# Minibinder variants against a bacterial Rrf2 family transcriptional regulator

Target, the Rrf2 family regulator: MQIPRRVDYGLRAAIYLAAQDRERNCSLAEIAERQGVPRKFLEKIIQDLIHSGLVKSKRGPDGGYTLTRAPGEISFQDIVEALEGPVAVNLCMAQEMNCNHLPRCAMVGVWHEIQRRVVDVLAHTTLADLQRSPWQQGLGSTSLSSAA

Starting binder: SRSARDLYKELVLIYADVAREYGLPRLERYYRREYRAFEANRGLSEQETLSLISSQVASFKERFRRAFEQ

All structures and binding outcomes described here were predicted by computation, not measured.

1. Y15F/F68Y, in binder helices 1 and 3, was predicted to be neutral, so the starting binder remained the working design. Without its hydroxyl, residue 15 kept target V118 but lost I114. The new tyrosine at 68 still lay against target A106 and M107, exchanging V110 for P103.

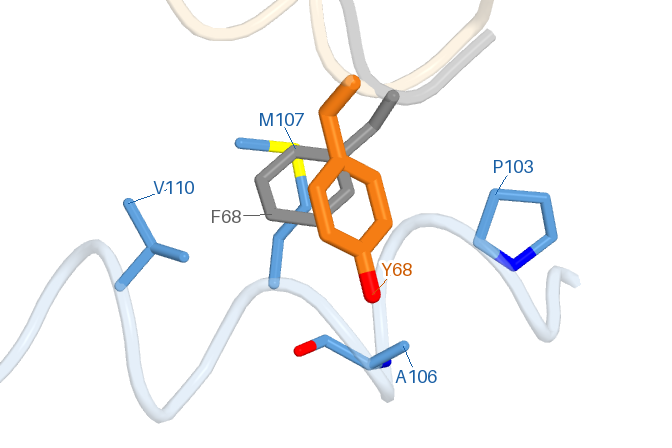
F68Y, with the old side chain in gray, the new one in orange, and target P103, A106, M107 and V110 in blue. The close-ups each come from a single predicted structure, whose polar contacts are dashed; the discussion ignores those that don't recur across predictions.

2. R65Y, in helix 3, left the modelled interface about as good as before and was not kept. Both arginine and tyrosine leaned on target M107, suggesting that this contact did not need a positive charge.

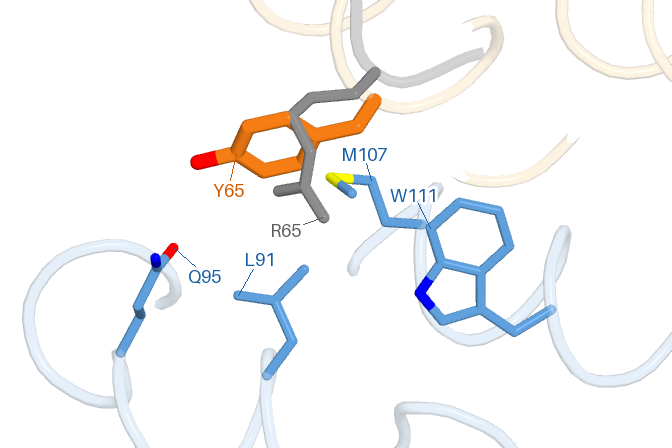
R65Y with target L91, Q95, M107 and W111.

3. Q47Y/L50G, both in helix 3, was predicted to destabilize the complex. Binder Q47 had touched target R12 and W135, and binder L50 had touched target L11 and W135. The candidate could not be placed reliably. Glycine removes a hydrophobic side chain and tends to weaken helices, but the tyrosine may also have contributed.

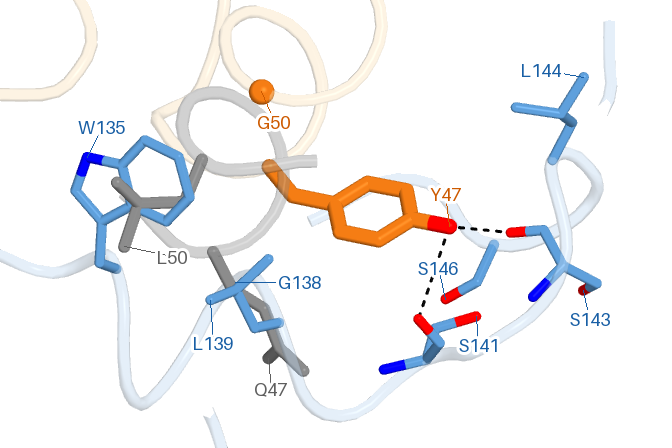
Q47Y/L50G with target W135, L139 and L144.

4. S1W, at the binder's N-terminus, was expected to reduce affinity. The serine had only grazed target R132, and the tryptophan variant had no dependable binding mode, so the contacts did not explain the loss.

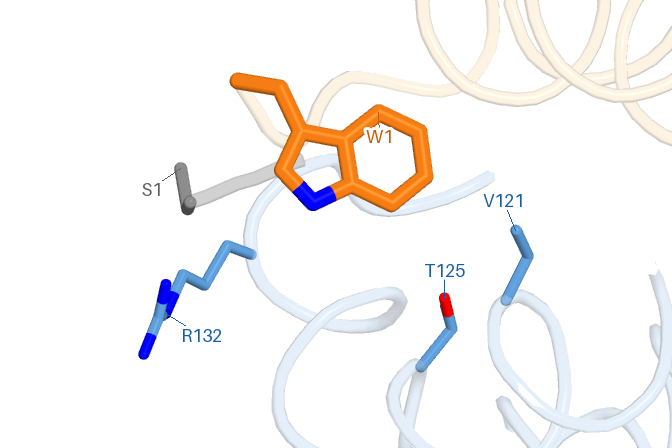
S1W laid onto the working design's pose, with target V121, T125 and R132.

5. With R2L, in the N-terminal loop, the modelled interface deteriorated. The arginine had hydrogen-bonded to target T125 and the backbone of V121. A leucine side chain cannot make those bonds, although the candidate's placement was too uncertain to show what it did instead.

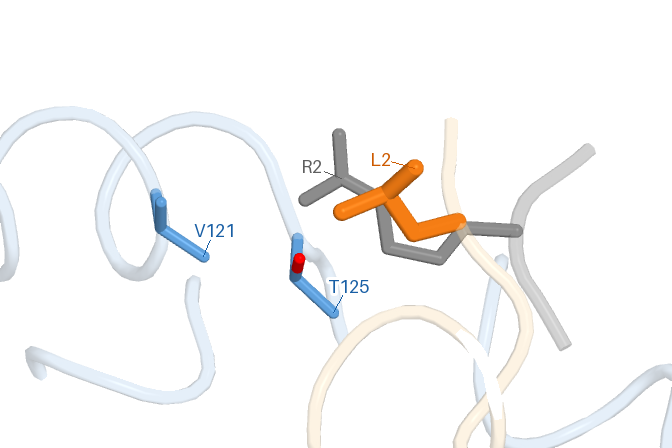
R2L with target V121 and T125.

6. L50W/R66W, in helix 3, was predicted to be deleterious and gave no trustworthy pose. Binder R66 had made no lasting target contact, whereas L50 had rested against target L11 and W135. Tryptophan may have been too large there, just as glycine may have been too small, but neither was tested alone.

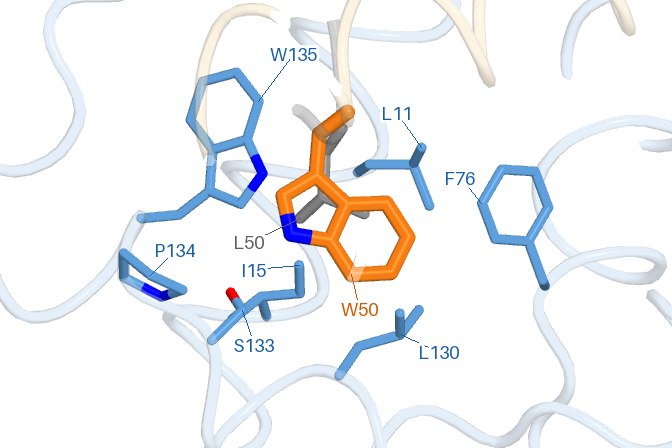
L50W with target L11, I15, F76 and W135.

7. R2E was predicted to be neutral and was not adopted. The glutamate in the N-terminal loop held no persistent contact, and the binder shifted, its I53 and S54 losing target F76 and V7, respectively. Since the arginine's hydrogen bonds disappeared here without evident cost, their loss alone could not account for the leucine result.

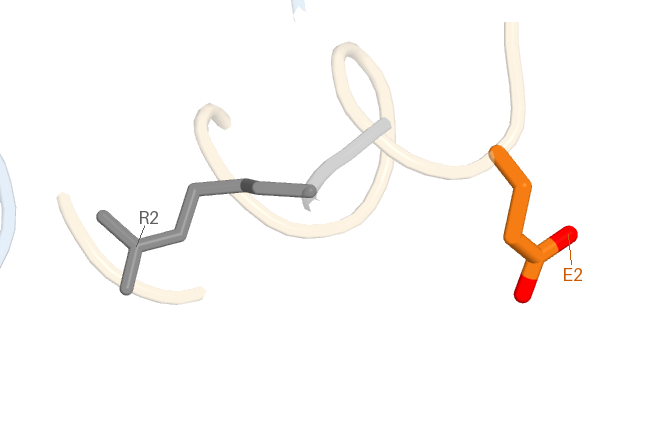
R2E, with the old binder laid onto the new pose and no target residue near enough to draw.

8. E21Y/R65W, in helices 1 and 3, made little difference to predicted affinity and was set aside. Binder E21 had formed a salt bridge with target R117 while sitting near the like charge of E113. The candidate took a different pose, with Y21 on target C105 and M107 and residue 65 moving from target M107 to E96, so it said little about either mutation in the original arrangement.

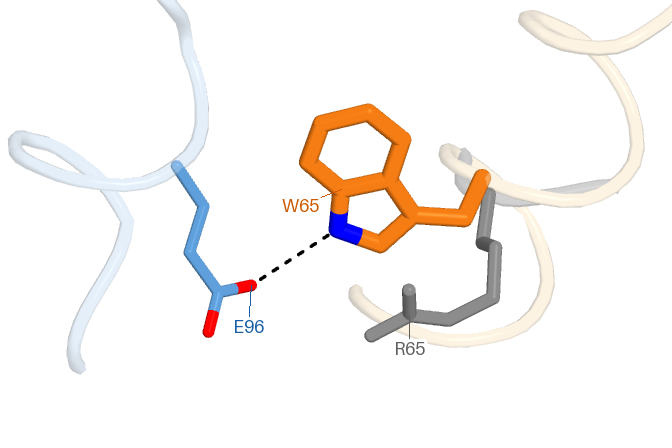
R65W with target E96, the old binder laid onto the new pose.

9. L7W/K61I, in helices 1 and 3, was predicted to destabilize the complex severely. Binder L7 had nestled against target F76 and L122, and binder K61 had lain against target W111. No reliable pose emerged. Crowding at position 7 was a plausible cause, but could not be separated from the loss of the lysine.

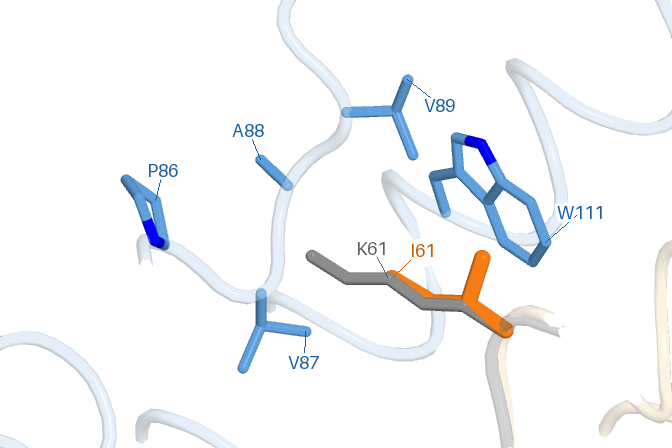
K61I laid onto the working design's pose, with target V87, V89 and W111.

10. F64I, in helix 3, was predicted to stabilize the complex and was carried into the working design. Isoleucine touched the same target residues as phenylalanine: V110, W111 and I114. Binder V18 and Y22 gained contact with target E113, while V18 lost target V110. The smaller aliphatic side chain may have let the helices settle better on this hydrophobic patch.

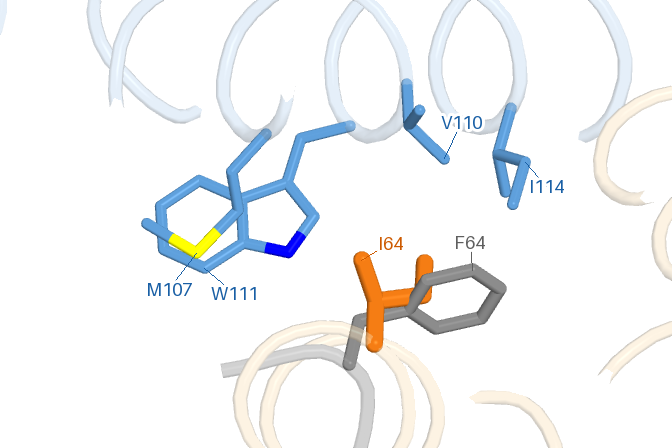
F64I with target M107, V110, W111 and I114.

11. V57W, in helix 3, was expected to reduce affinity relative to the new working design. Valine had touched target V80; tryptophan reached V118 instead, and binder I64 lost target I114. The bulky indole may have gained its contact at the expense of packing farther along the helix.

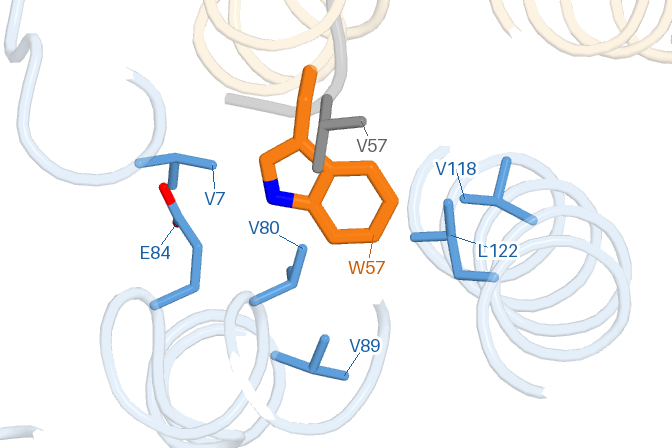
V57W with target V7, V80, V118 and L122.

12. L7Y, in helix 1, was predicted to be strongly deleterious. Leucine's fit against target F76 and L122 gave way to an uncertain pose. Together with the earlier tryptophan candidate, this single mutation suggested that the site tolerated large aromatic side chains poorly.

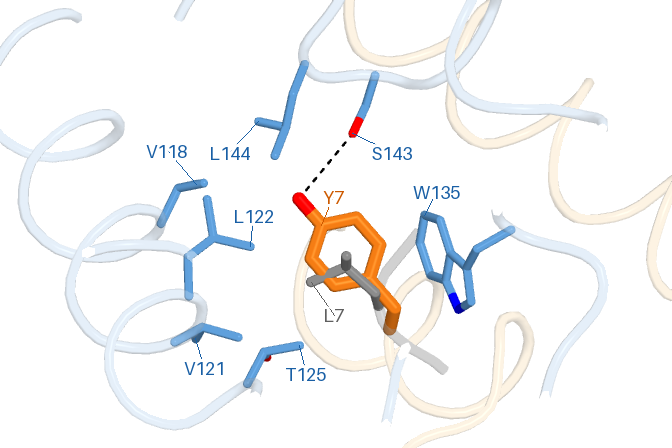
L7Y with target V118, V121, L122 and T125.

13. With E46L/F60I, both in helix 3, the modelled interface improved, and the pair joined F64I in the working design. Residue 46 moved from target P134 to W135, a suitable nonpolar partner for leucine. Residue 60 kept target I114 and added W111. The binder also shifted, its R2 gaining a hydrogen bond to the backbone of target H124. Neither mutation could be credited separately.

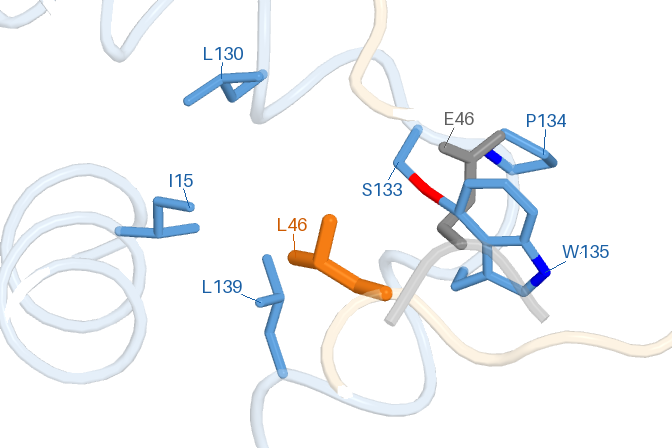
E46L with target I15, L130, P134 and W135.

14. V57L, in helix 3, was expected to enhance affinity and was kept. In the shifted working design, valine had no consistent target partner. Leucine reached target F76 and L122, the pair also touched by binder L7, and binder I14 gained target V118. Its extra length apparently filled a hydrophobic gap without the bulk of tryptophan.

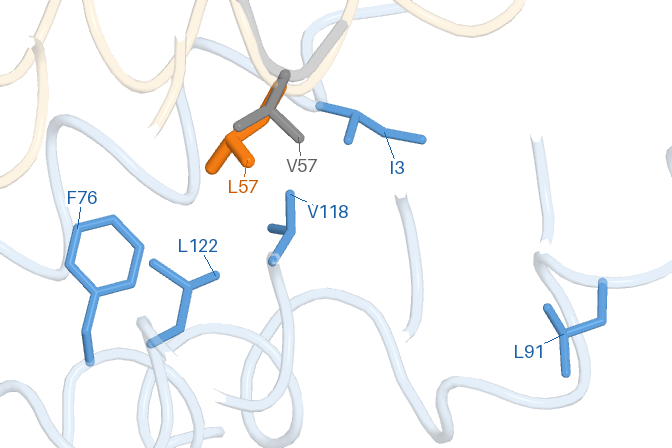
V57L with target F76, V118 and L122.

15. Y22F, in helix 1, was predicted to be neutral, leaving the working design unchanged. Removing the hydroxyl cost a hydrogen bond to the backbone of target G109, but the ring stayed on G109 and V110 and added E113. Ring packing therefore seemed sufficient here.

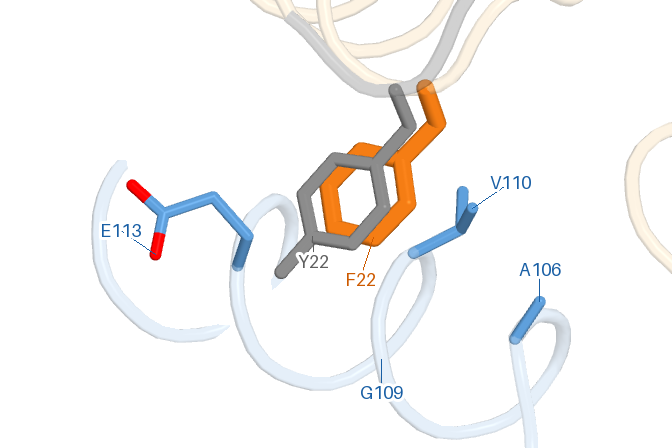
Y22F with target A106, G109, V110 and E113.

16. The modelled interface deteriorated sharply with V18H/F68L, in helices 1 and 3. Binder V18 had sat among target V110, E113, I114 and R117, while binder F68 had covered target A106, M107 and V110. The candidate's binding mode was unresolved. A polar histidine in a snug site, the loss of the phenyl ring, or both could have been responsible.

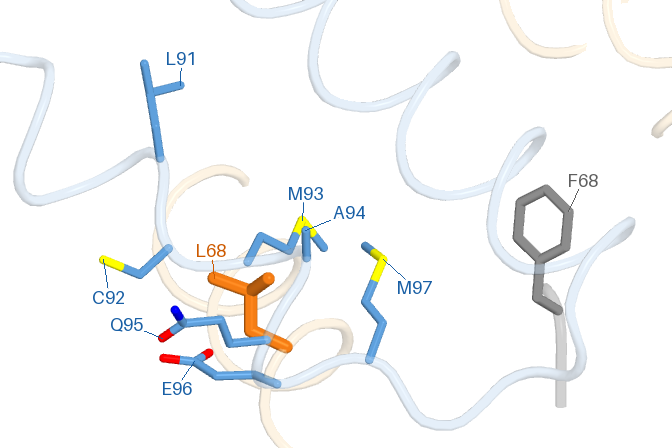
F68L laid onto the working design's pose, with target residues L91 through M97.

17. E10L/S45R, in helix 1 and the loop before helix 3, left expected affinity about the same and was not retained. Leucine met target V121 more fully than glutamate had, and arginine brushed target W135 where serine had lacked a regular partner. Binder S51 gained a hydrogen bond to target R12, but binder L50 lost target L11, so the changes may have offset one another.

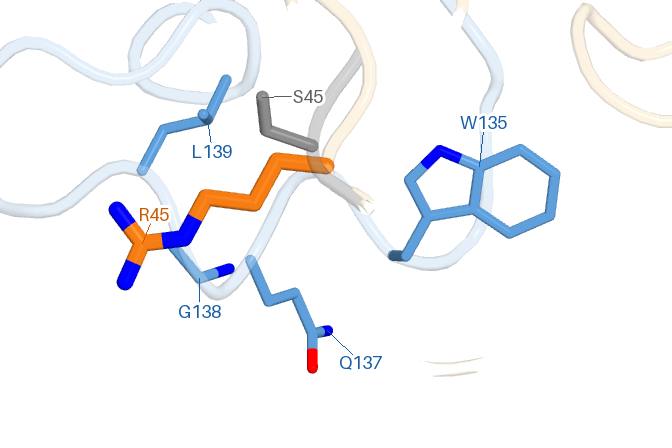
S45R with target W135, Q137, G138 and L139.

The best design carried E46L/V57L/F60I/F64I. It was predicted to be far superior to the start, and its interface was modelled with confidence.

Final binder: SRSARDLYKELVLIYADVAREYGLPRLERYYRREYRAFEANRGLSLQETLSLISSQLASIKERIRRAFEQ

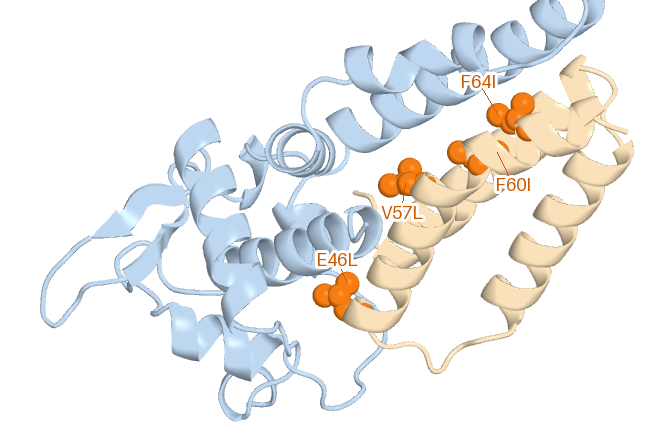
The final complex, with the target in pale blue, the binder in pale orange and the side chains that differ from the start as orange spheres.

For this target, the predictions favored a hydrophobic face of medium-sized aliphatic side chains across binder helices 1 and 3. Leucines at 7 and 57 shared target F76 and L122, isoleucines at 60 and 64 met the patch around target I114, and binder L11, I14 and V18 followed the target helix from V110 to V118. The gains from I64 and L57 were isolated, whereas L46 and I60 were favored as a pair. Aromatic rings at binder positions 22 and 68 covered the target between A106 and V110, with either tyrosine or phenylalanine apparently acceptable.

Polar contacts joined binder R2, E21, Q47 and S51 to target T125, R117, Q35 and D8, respectively, although none was shown to be essential. The predictions disfavored large aromatics at binder position 7, tryptophan at 1 or 57, and leucine at 2. Less certainly, because the evidence came from paired mutations, they also argued for keeping leucine at 50, valine at 18 and a ring at 68.